# Substitutions in a minibinder against ferrous iron transport protein A

An arginine on a loop of the target offered a binder both a positive charge to pair with and a long side chain to lie against. It stood just beyond a nonpolar strand of ferrous iron transport protein A from Clostridia incertae sedis, here the target of an 88-residue minibinder. All structures and outcomes below were predicted by computation, and none was checked in the laboratory.

Target sequence, possibly one domain of the protein: MALGSAGAIVRLGESGAMRRRLLDIGFTQGAQVRCELASPSGDPRAYRVRGTLVALRQENARNIFVEG

Starting binder: QEFTEYKIRIIADGKTITIYFLLSPKEVVIIILDDDEGVGEALRFDIKEEKKLLLSVLRKIRKLAKKSKSKEAEEIVEEVIEKVESIQ

Backbone model:
Amino acid sequence: MALGSAGAIVRLGESGAMRRRLLDIGFTQGAQVRCELASPSGDPRAYRVRGTLVALRQENARNIFVEG
Amino acid sequence: QEFTEYKIRIIADGKTITIYFLLSPKEVVIIILDDDEGVGEALRFDIKEEKKLLLSVLRKIRKLAKKSKSKEAEEIVEEVIEKVESIQ
Repeated sequence: MALGSAGAIVRLGESGAMRRRLLDIGFTQGAQVRCELASPSGDPRAYRVRGTLVALRQENARNIFVEG
Repeated sequence: QEFTEYKIRIIADGKTITIYFLLSPKEVVIIILDDDEGVGEALRFDIKEEKKLLLSVLRKIRKLAKKSKSKEAEEIVEEVIEKVESIQ
């Protein structure tokens, strides 16, 4: 997901504890997520979901599938 | 958005935490990541409107760096505090 872009969550590719953590934070199907900012190196990046700003490394963020 | 990045790594409660400070003329973003999980929180501060709150958070992070016995981390946080205090 590019800086400044947004989309609705279609699927999470994560499993186990990470999946549970992401769902608890609000990364649920249909939720709008937007990439609000990135560190100068491009990793990590911060994403707005359900009003919460959440930081993710790219290796975890790439398992969050969106359409939009 | 163009940010100057500062980064520290400290140990709190047996966990390795990486904290990023992203500074620009108008805002500071503090990212707190648990190194093992790769997910964390981001706190966004308008320097002009929220300077007091921002400094309060930075001073708490400085305390954690001191508790972690990382002189390098402590010095970096102090530099960030000085930069925030000097803006305006």

In the starting model, the binder's fourth strand ran alongside the target, forming backbone hydrogen bonds from Gly38, Gly40 and Ala42 to target Arg57, Ala55 and Leu53, respectively. The rest of the binder's sheet covered the target from Leu37 to Pro44. Binder Asp35, Glu37 and Arg44 formed salt bridges with target Arg57, Arg21 and Glu36. Each mutant was made from, and compared with, the best design so far, called the baseline.

## A42V

A42V, in the fourth strand, gave a better predicted binder. Alanine had touched only target Leu53, whereas valine spread across Leu53, Val54 and Ala55. Its branched side chain probably covered this nonpolar stretch more fully, and valine generally suits strands. The gain came despite the loss of backbone hydrogen bonds to target Leu53 and Arg57 and of the salt bridge to target Glu36. This mutant became the baseline.

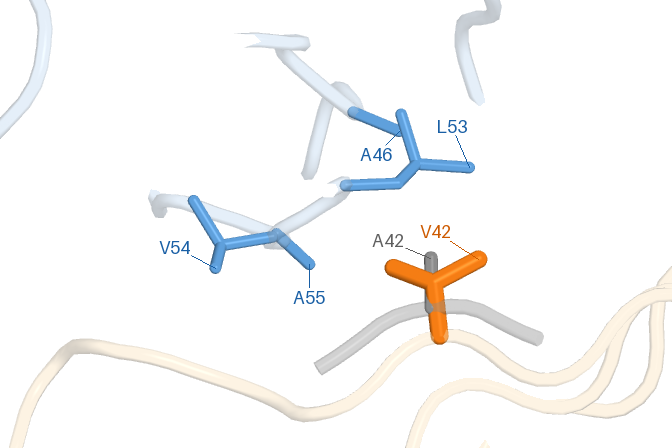
A42V beside target Ala46, Leu53, Val54 and Ala55, with the old side chain gray, the new one orange and the target's residues blue. These views use one predicted model apiece and draw its polar contacts as dashes; the discussion ignores those that don't recur across predictions.

## G40M/R44I

G40M/R44I came out far behind in the prediction. In the fourth strand, binder Gly40 had paired with the backbone of target Ala55, and Arg44 had rested on target Leu37 and Leu53. The mutant could not be placed reliably on the target, leaving no new contacts to interpret. Methionine may have crowded the paired strands, but either substitution could have been responsible.

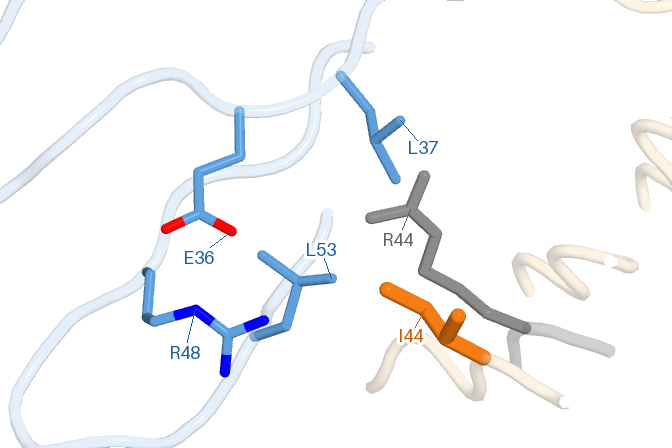
R44I with target Glu36, Leu37, Arg48 and Leu53.

## V39I

V39I left predicted binding about level. From the fourth strand, valine had reached target Met18, Arg21, Ile25, Val54 and Leu56. The slightly larger isoleucine added target Leu22 but gave up Val54, apparently an even exchange of nonpolar surface. The baseline kept its valine.

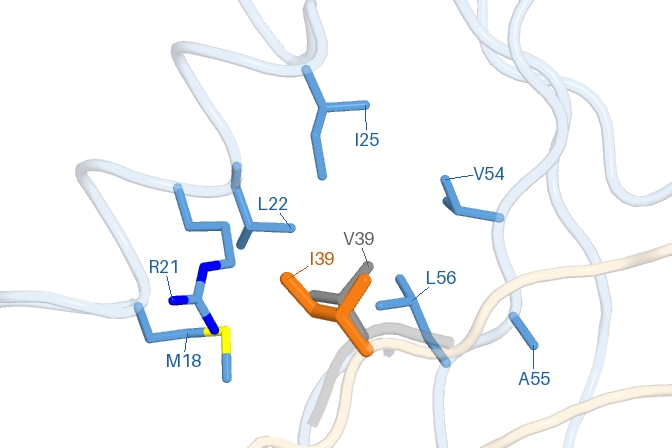
V39I among target Met18, Arg21, Leu22, Ile25, Val54 and Leu56.

## D13G/L33F

Together, D13G/L33F were expected to help. Binder position 13, in a loop, had no lasting contact with the target before or after. In the third strand, Leu33 had lain against target Pro44 and Arg57, and phenylalanine extended that coverage to Ala55 and Leu56, although binder Tyr20 lost a hydrogen bond to Arg57.

A flat aromatic ring suits proline and arginine neighbours, making Phe33 the likelier contributor, but the substitutions were not separated here. Both joined A42V in the baseline.

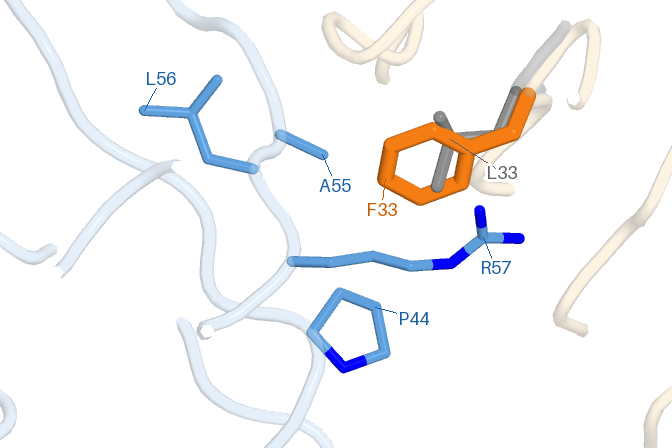
L33F with target Pro44, Ala55, Leu56 and Arg57.

## I31V/R44F

The I31V/R44F mutant was a poorer predicted binder. Binder Ile31, in the third strand, had rested on target Ala55, while the shorter valine only grazed Ala55 and Pro44. Phenylalanine at binder position 44 touched target Leu53 in place of Leu37 and removed a positive charge near target Arg48. Any relief from repulsion seemed insufficient to offset the altered packing.

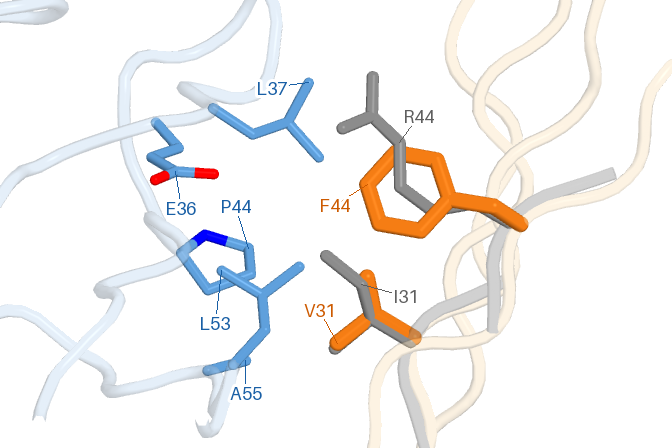
I31V/R44F with target Glu36, Leu37, Pro44, Leu53 and Ala55.

## F33L/R44Y

The prediction put F33L/R44Y far behind. Back at binder position 33, leucine retained only target Arg57 from the patch the ring had covered. Tyrosine at position 44 found no stable partner, where arginine had leaned on target Leu37. Thinner contact in separate parts of the interface could explain the size of the drop.

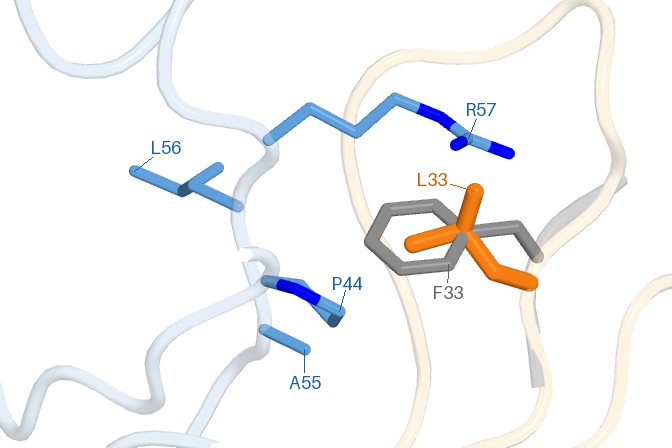
F33L beside target Pro44, Ala55, Leu56 and Arg57.

## I31Y/E37Q

I31Y/E37Q was expected to hurt. Binder Tyr31 reached target Pro44 and Ala46 as well as Ala55. In the binder loop nearby, Gln37 still touched target Arg21, but a hydrogen bond replaced the glutamate's salt bridge. The lost charge pairing may have outweighed the extra packing, or tyrosine may have been too bulky.

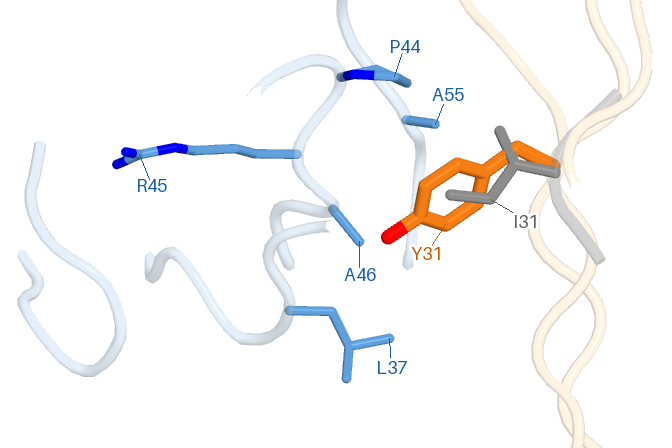
I31Y with target Leu37, Pro44, Ala46 and Ala55.

## Q1M/I31M

Q1M/I31M made a poorer predicted binder. The binder's first residue lost its faint contact with target Glu36 and Leu37, while Met31 kept target Ala55 and added Pro44. These contacts did not readily explain the decline, though methionine is more flexible than isoleucine and may have supported the strand less well.

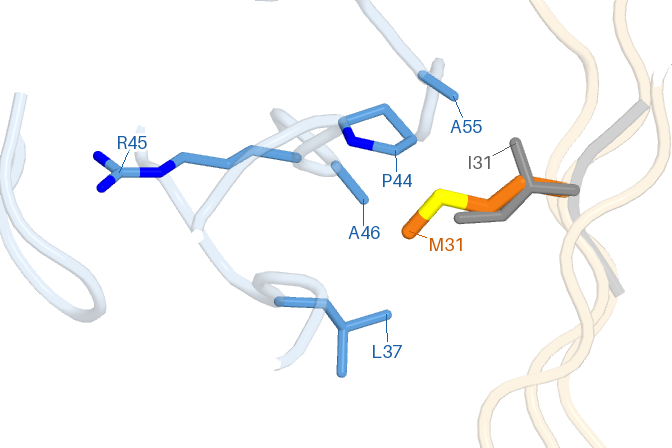
I31M near target Leu37, Pro44, Ala46 and Ala55.

## L22A/I31M

L22A/I31M came out behind in the prediction. Binder Leu22, in the second strand, had sat against target Ser39, but alanine merely brushed Pro40. Binder Met31 again reached target Pro44 and Ala55, and binder Phe3 left target Leu37. New hydrogen bonds to target Ser41 and Arg57 did not rescue the mutant, perhaps because the target loop was less well covered.

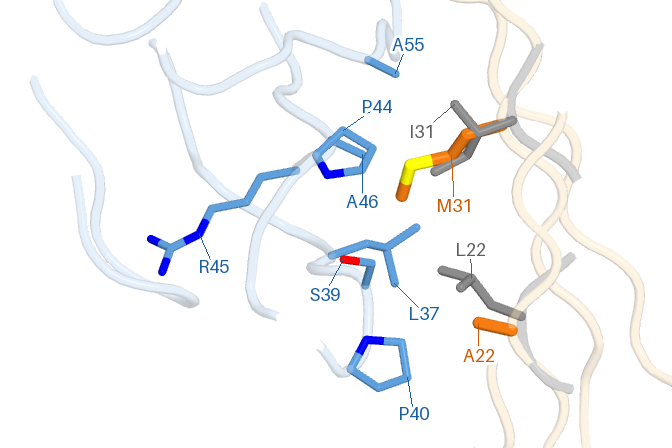
L22A/I31M with target Ser39, Pro40, Pro44 and Ala55.

## Y20R/L22I

With Y20R/L22I, both in the second strand, the design was a poorer predicted binder. Arg20 preserved tyrosine's contact with target Pro44 and added a hydrogen bond to the backbone of target Asp43, but Ile22 scarcely reached target Ser39. Binder Asp35 also exchanged its salt bridge with target Arg57 for a backbone hydrogen bond. The added hydrogen bonds apparently did not repay the lost packing and charge pairing.

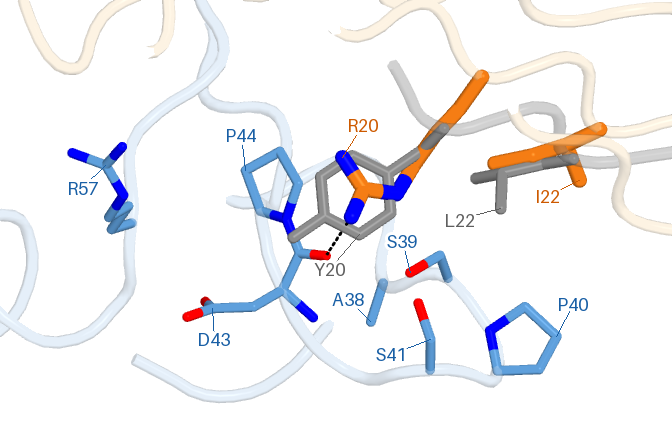
Y20R/L22I with target Ser39, Asp43, Pro44 and Arg57.

## E5G/F33L

The pair E5G/F33L was expected to hurt. In the first strand, binder Glu5 had lain against target Pro40, a contact that glycine nearly abolished. Leu33 held target Pro44 and Arg57 but released Ala55 and Leu56. Both substitutions removed surface from the interface, so both could have contributed.

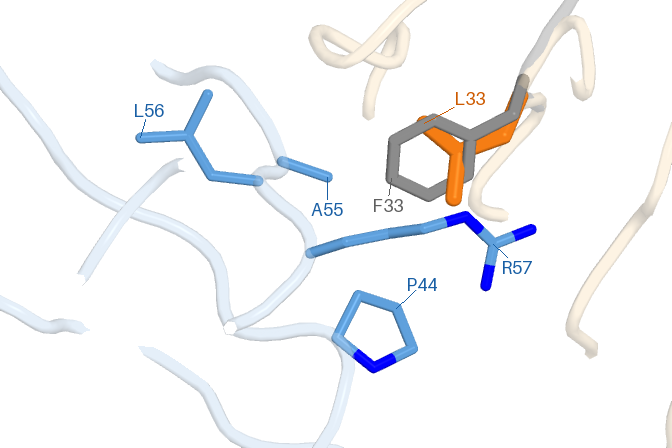
F33L among target Pro44, Ala55, Leu56 and Arg57.

## V39I/G40D

V39I/G40D was a far poorer predicted binder. Ile39 kept valine's partners and added target Met18, and Asp40 retained the backbone hydrogen bond to target Ala55, so the contacts offered no clear cause. Since V39I alone had been neutral on an earlier baseline, suspicion fell on aspartate, which placed a charged side chain beside a nonpolar target strand.

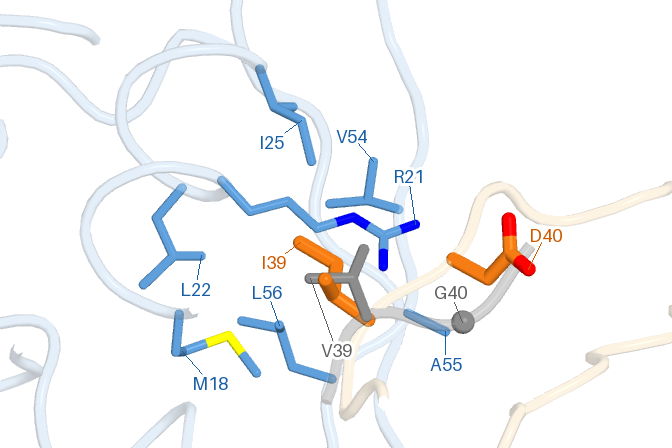
V39I/G40D with target Met18, Arg21, Ile25, Val54, Ala55 and Leu56.

## E5Y

E5Y fell behind the baseline in the prediction. Tyrosine touched target Pro40, as glutamate had, but binder Phe3, Leu22 and Ile31 lost their respective contacts with target Pro40, Ser39 and Ala55. Although some contacts appeared elsewhere, the larger side chain may have disturbed the way its neighbours sat on the target loop.

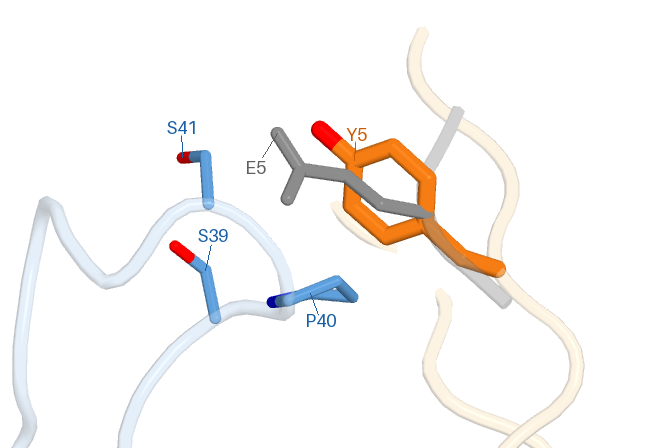
E5Y beside target Ser39, Pro40 and Ser41.

## E5I

E5I was expected to hurt badly. Isoleucine also maintained contact with target Pro40, yet binder Phe3 came away from target Leu37 and Pro40, and binder Leu22 from target Ser39. As with tyrosine, the damage seemed to lie around the substituted position. A flexible, polar side chain may fit this serine-containing loop better than a branched, nonpolar one.

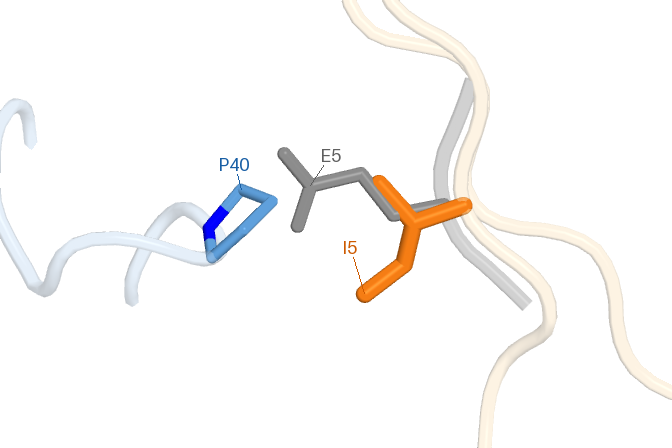
E5I beside target Pro40, with the old binder laid onto the new pose.

## L22I/F33I

L22I/F33I produced a much poorer predicted binder. Binder Ile22 kept target Ser39 and added Pro40, but Ile33 failed to reach target Ala55 and Leu56, and binder Phe3 lost target Leu37. The result echoed the F33L mutants in suggesting that an aliphatic side chain could not replace the ring, though each carried a second substitution.

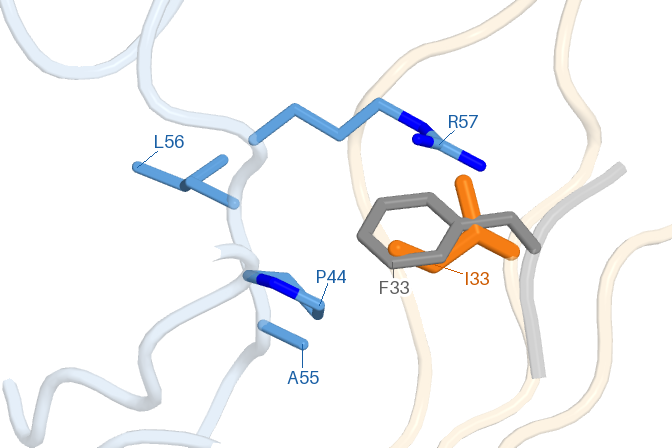
F33I with target Pro44, Ala55, Leu56 and Arg57.

## G40N

G40N came out far behind in the prediction. The backbone hydrogen bond to target Ala55 survived, and those to target Leu53 and Arg57 returned. However, binder Phe33 lost target Leu56, and binder Asp35 lost its salt bridge to Arg57. Making room for a side chain probably shifted the paired strands. This single substitution gave the clearest support for glycine here, and showed that more backbone bonding need not improve a prediction.

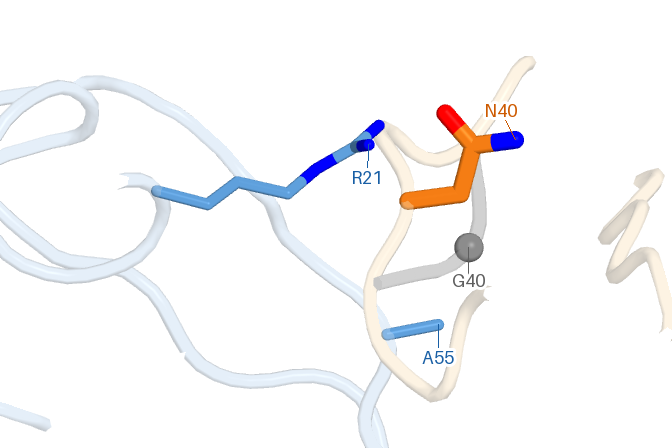
G40N with target Arg21 and Ala55.

## E5Q/L22A

The E5Q/L22A mutant was a poorer predicted binder. Gln5 stayed against target Pro40, but Ala22 had no consistent contact to replace leucine's with target Ser39. Binder Phe3 also slipped off target Leu37 and Pro40, and binder Ile31 off target Ala55. The effect of shortening the leucine could not be separated from that of neutralizing the glutamate.

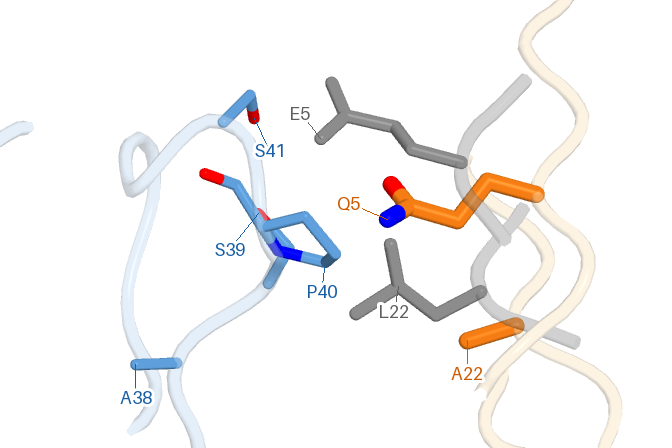
E5Q/L22A beside target Ala38, Ser39, Pro40 and Ser41.

## V39I/E74K

V39I/E74K came out ahead in the prediction. Binder Ile39 settled on the helical target residues Met18, Arg21 and Ile25, gaining Met18 while leaving Val54 and Leu56. Position 74, in the binder's second helix, made no lasting target contact with either charge. Elsewhere, binder Glu5 gained a hydrogen bond to the backbone of target Ser41, and binder Asp35 a backbone hydrogen bond to target Arg57.

V39I had been neutral earlier, so the gain might reflect Lys74, the changed baseline or the combination. Both substitutions were carried forward.

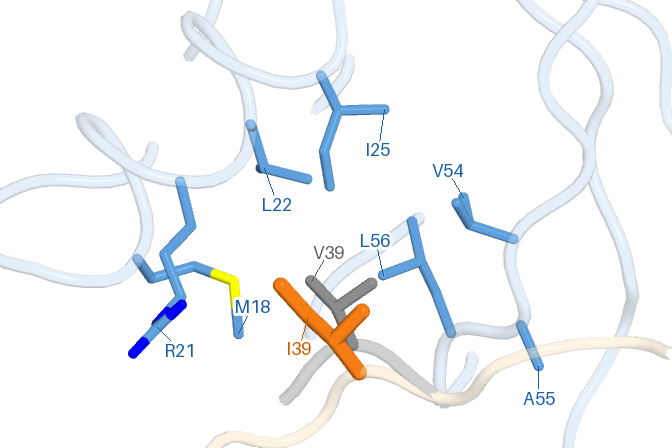
V39I with target Met18, Arg21, Ile25, Val54 and Leu56.

## D34V/E41Q

D34V/E41Q was expected to hurt. Neither position, in the binder's third and fourth strands, engaged the target steadily before or after. Binder Ile31 and Ile39 gained some packing, but the newly acquired hydrogen bonds to target Ser41 and Arg57 disappeared, and binder Phe33 lost target Leu56. The effect was presumably indirect, and the baseline stood.

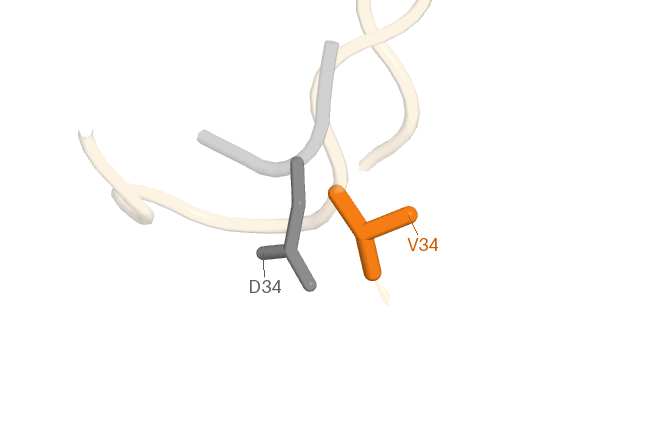
D34V, with no target residue close enough to be drawn.

## The resulting design

The best design carried D13G/L33F/V39I/A42V/E74K. It was a far better predicted binder than the starting design, and its interface was modelled with confidence.

Final binder: QEFTEYKIRIIAGGKTITIYFLLSPKEVVIIIFDDDEGIGEVLRFDIKEEKKLLLSVLRKIRKLAKKSKSKEAKEIVEEVIEKVESIQ

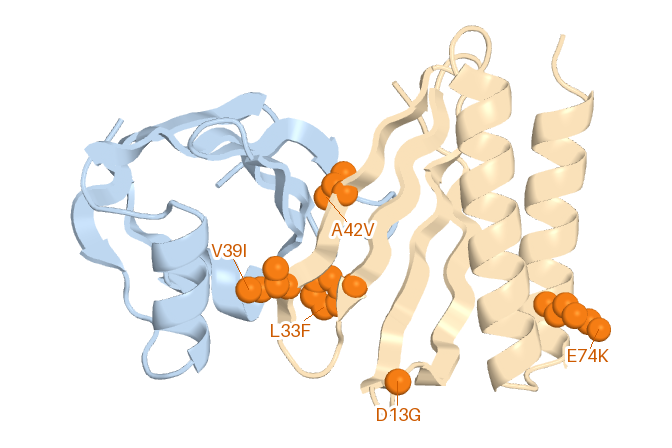
The whole final complex, with the target pale blue, the binder pale orange and side chains that differ from the start as orange spheres.

## What the predictions favored

The predictions favored a binder strand paired with target Ala55 through Gly40, with branched nonpolar residues on either side: Val42 over target Leu53 to Ala55, and isoleucine or valine at position 39 against the target helix. An aromatic ring at binder position 33 appeared best suited to spanning target Pro44, Ala55, Leu56 and Arg57. Binder Phe3, Glu5, Tyr20, Leu22, Val29 and Ile31 covered the target from Leu37 to Pro44, with Glu5 also hydrogen bonding to target Ser41. Around this packing, the best design retained acidic Asp35 and Glu37 opposite target Arg57 and Arg21, and basic Arg44 opposite target Glu36.

The clearest things to avoid were a larger residue in place of binder Gly40 and a bulky or nonpolar replacement for Glu5. Less directly, paired substitutions argued against shrinking binder Phe33 or replacing its Leu22, Ile31 or Arg44. On this target, the predictions often went against a substitution that kept or added contacts of its own while its neighbours lost theirs.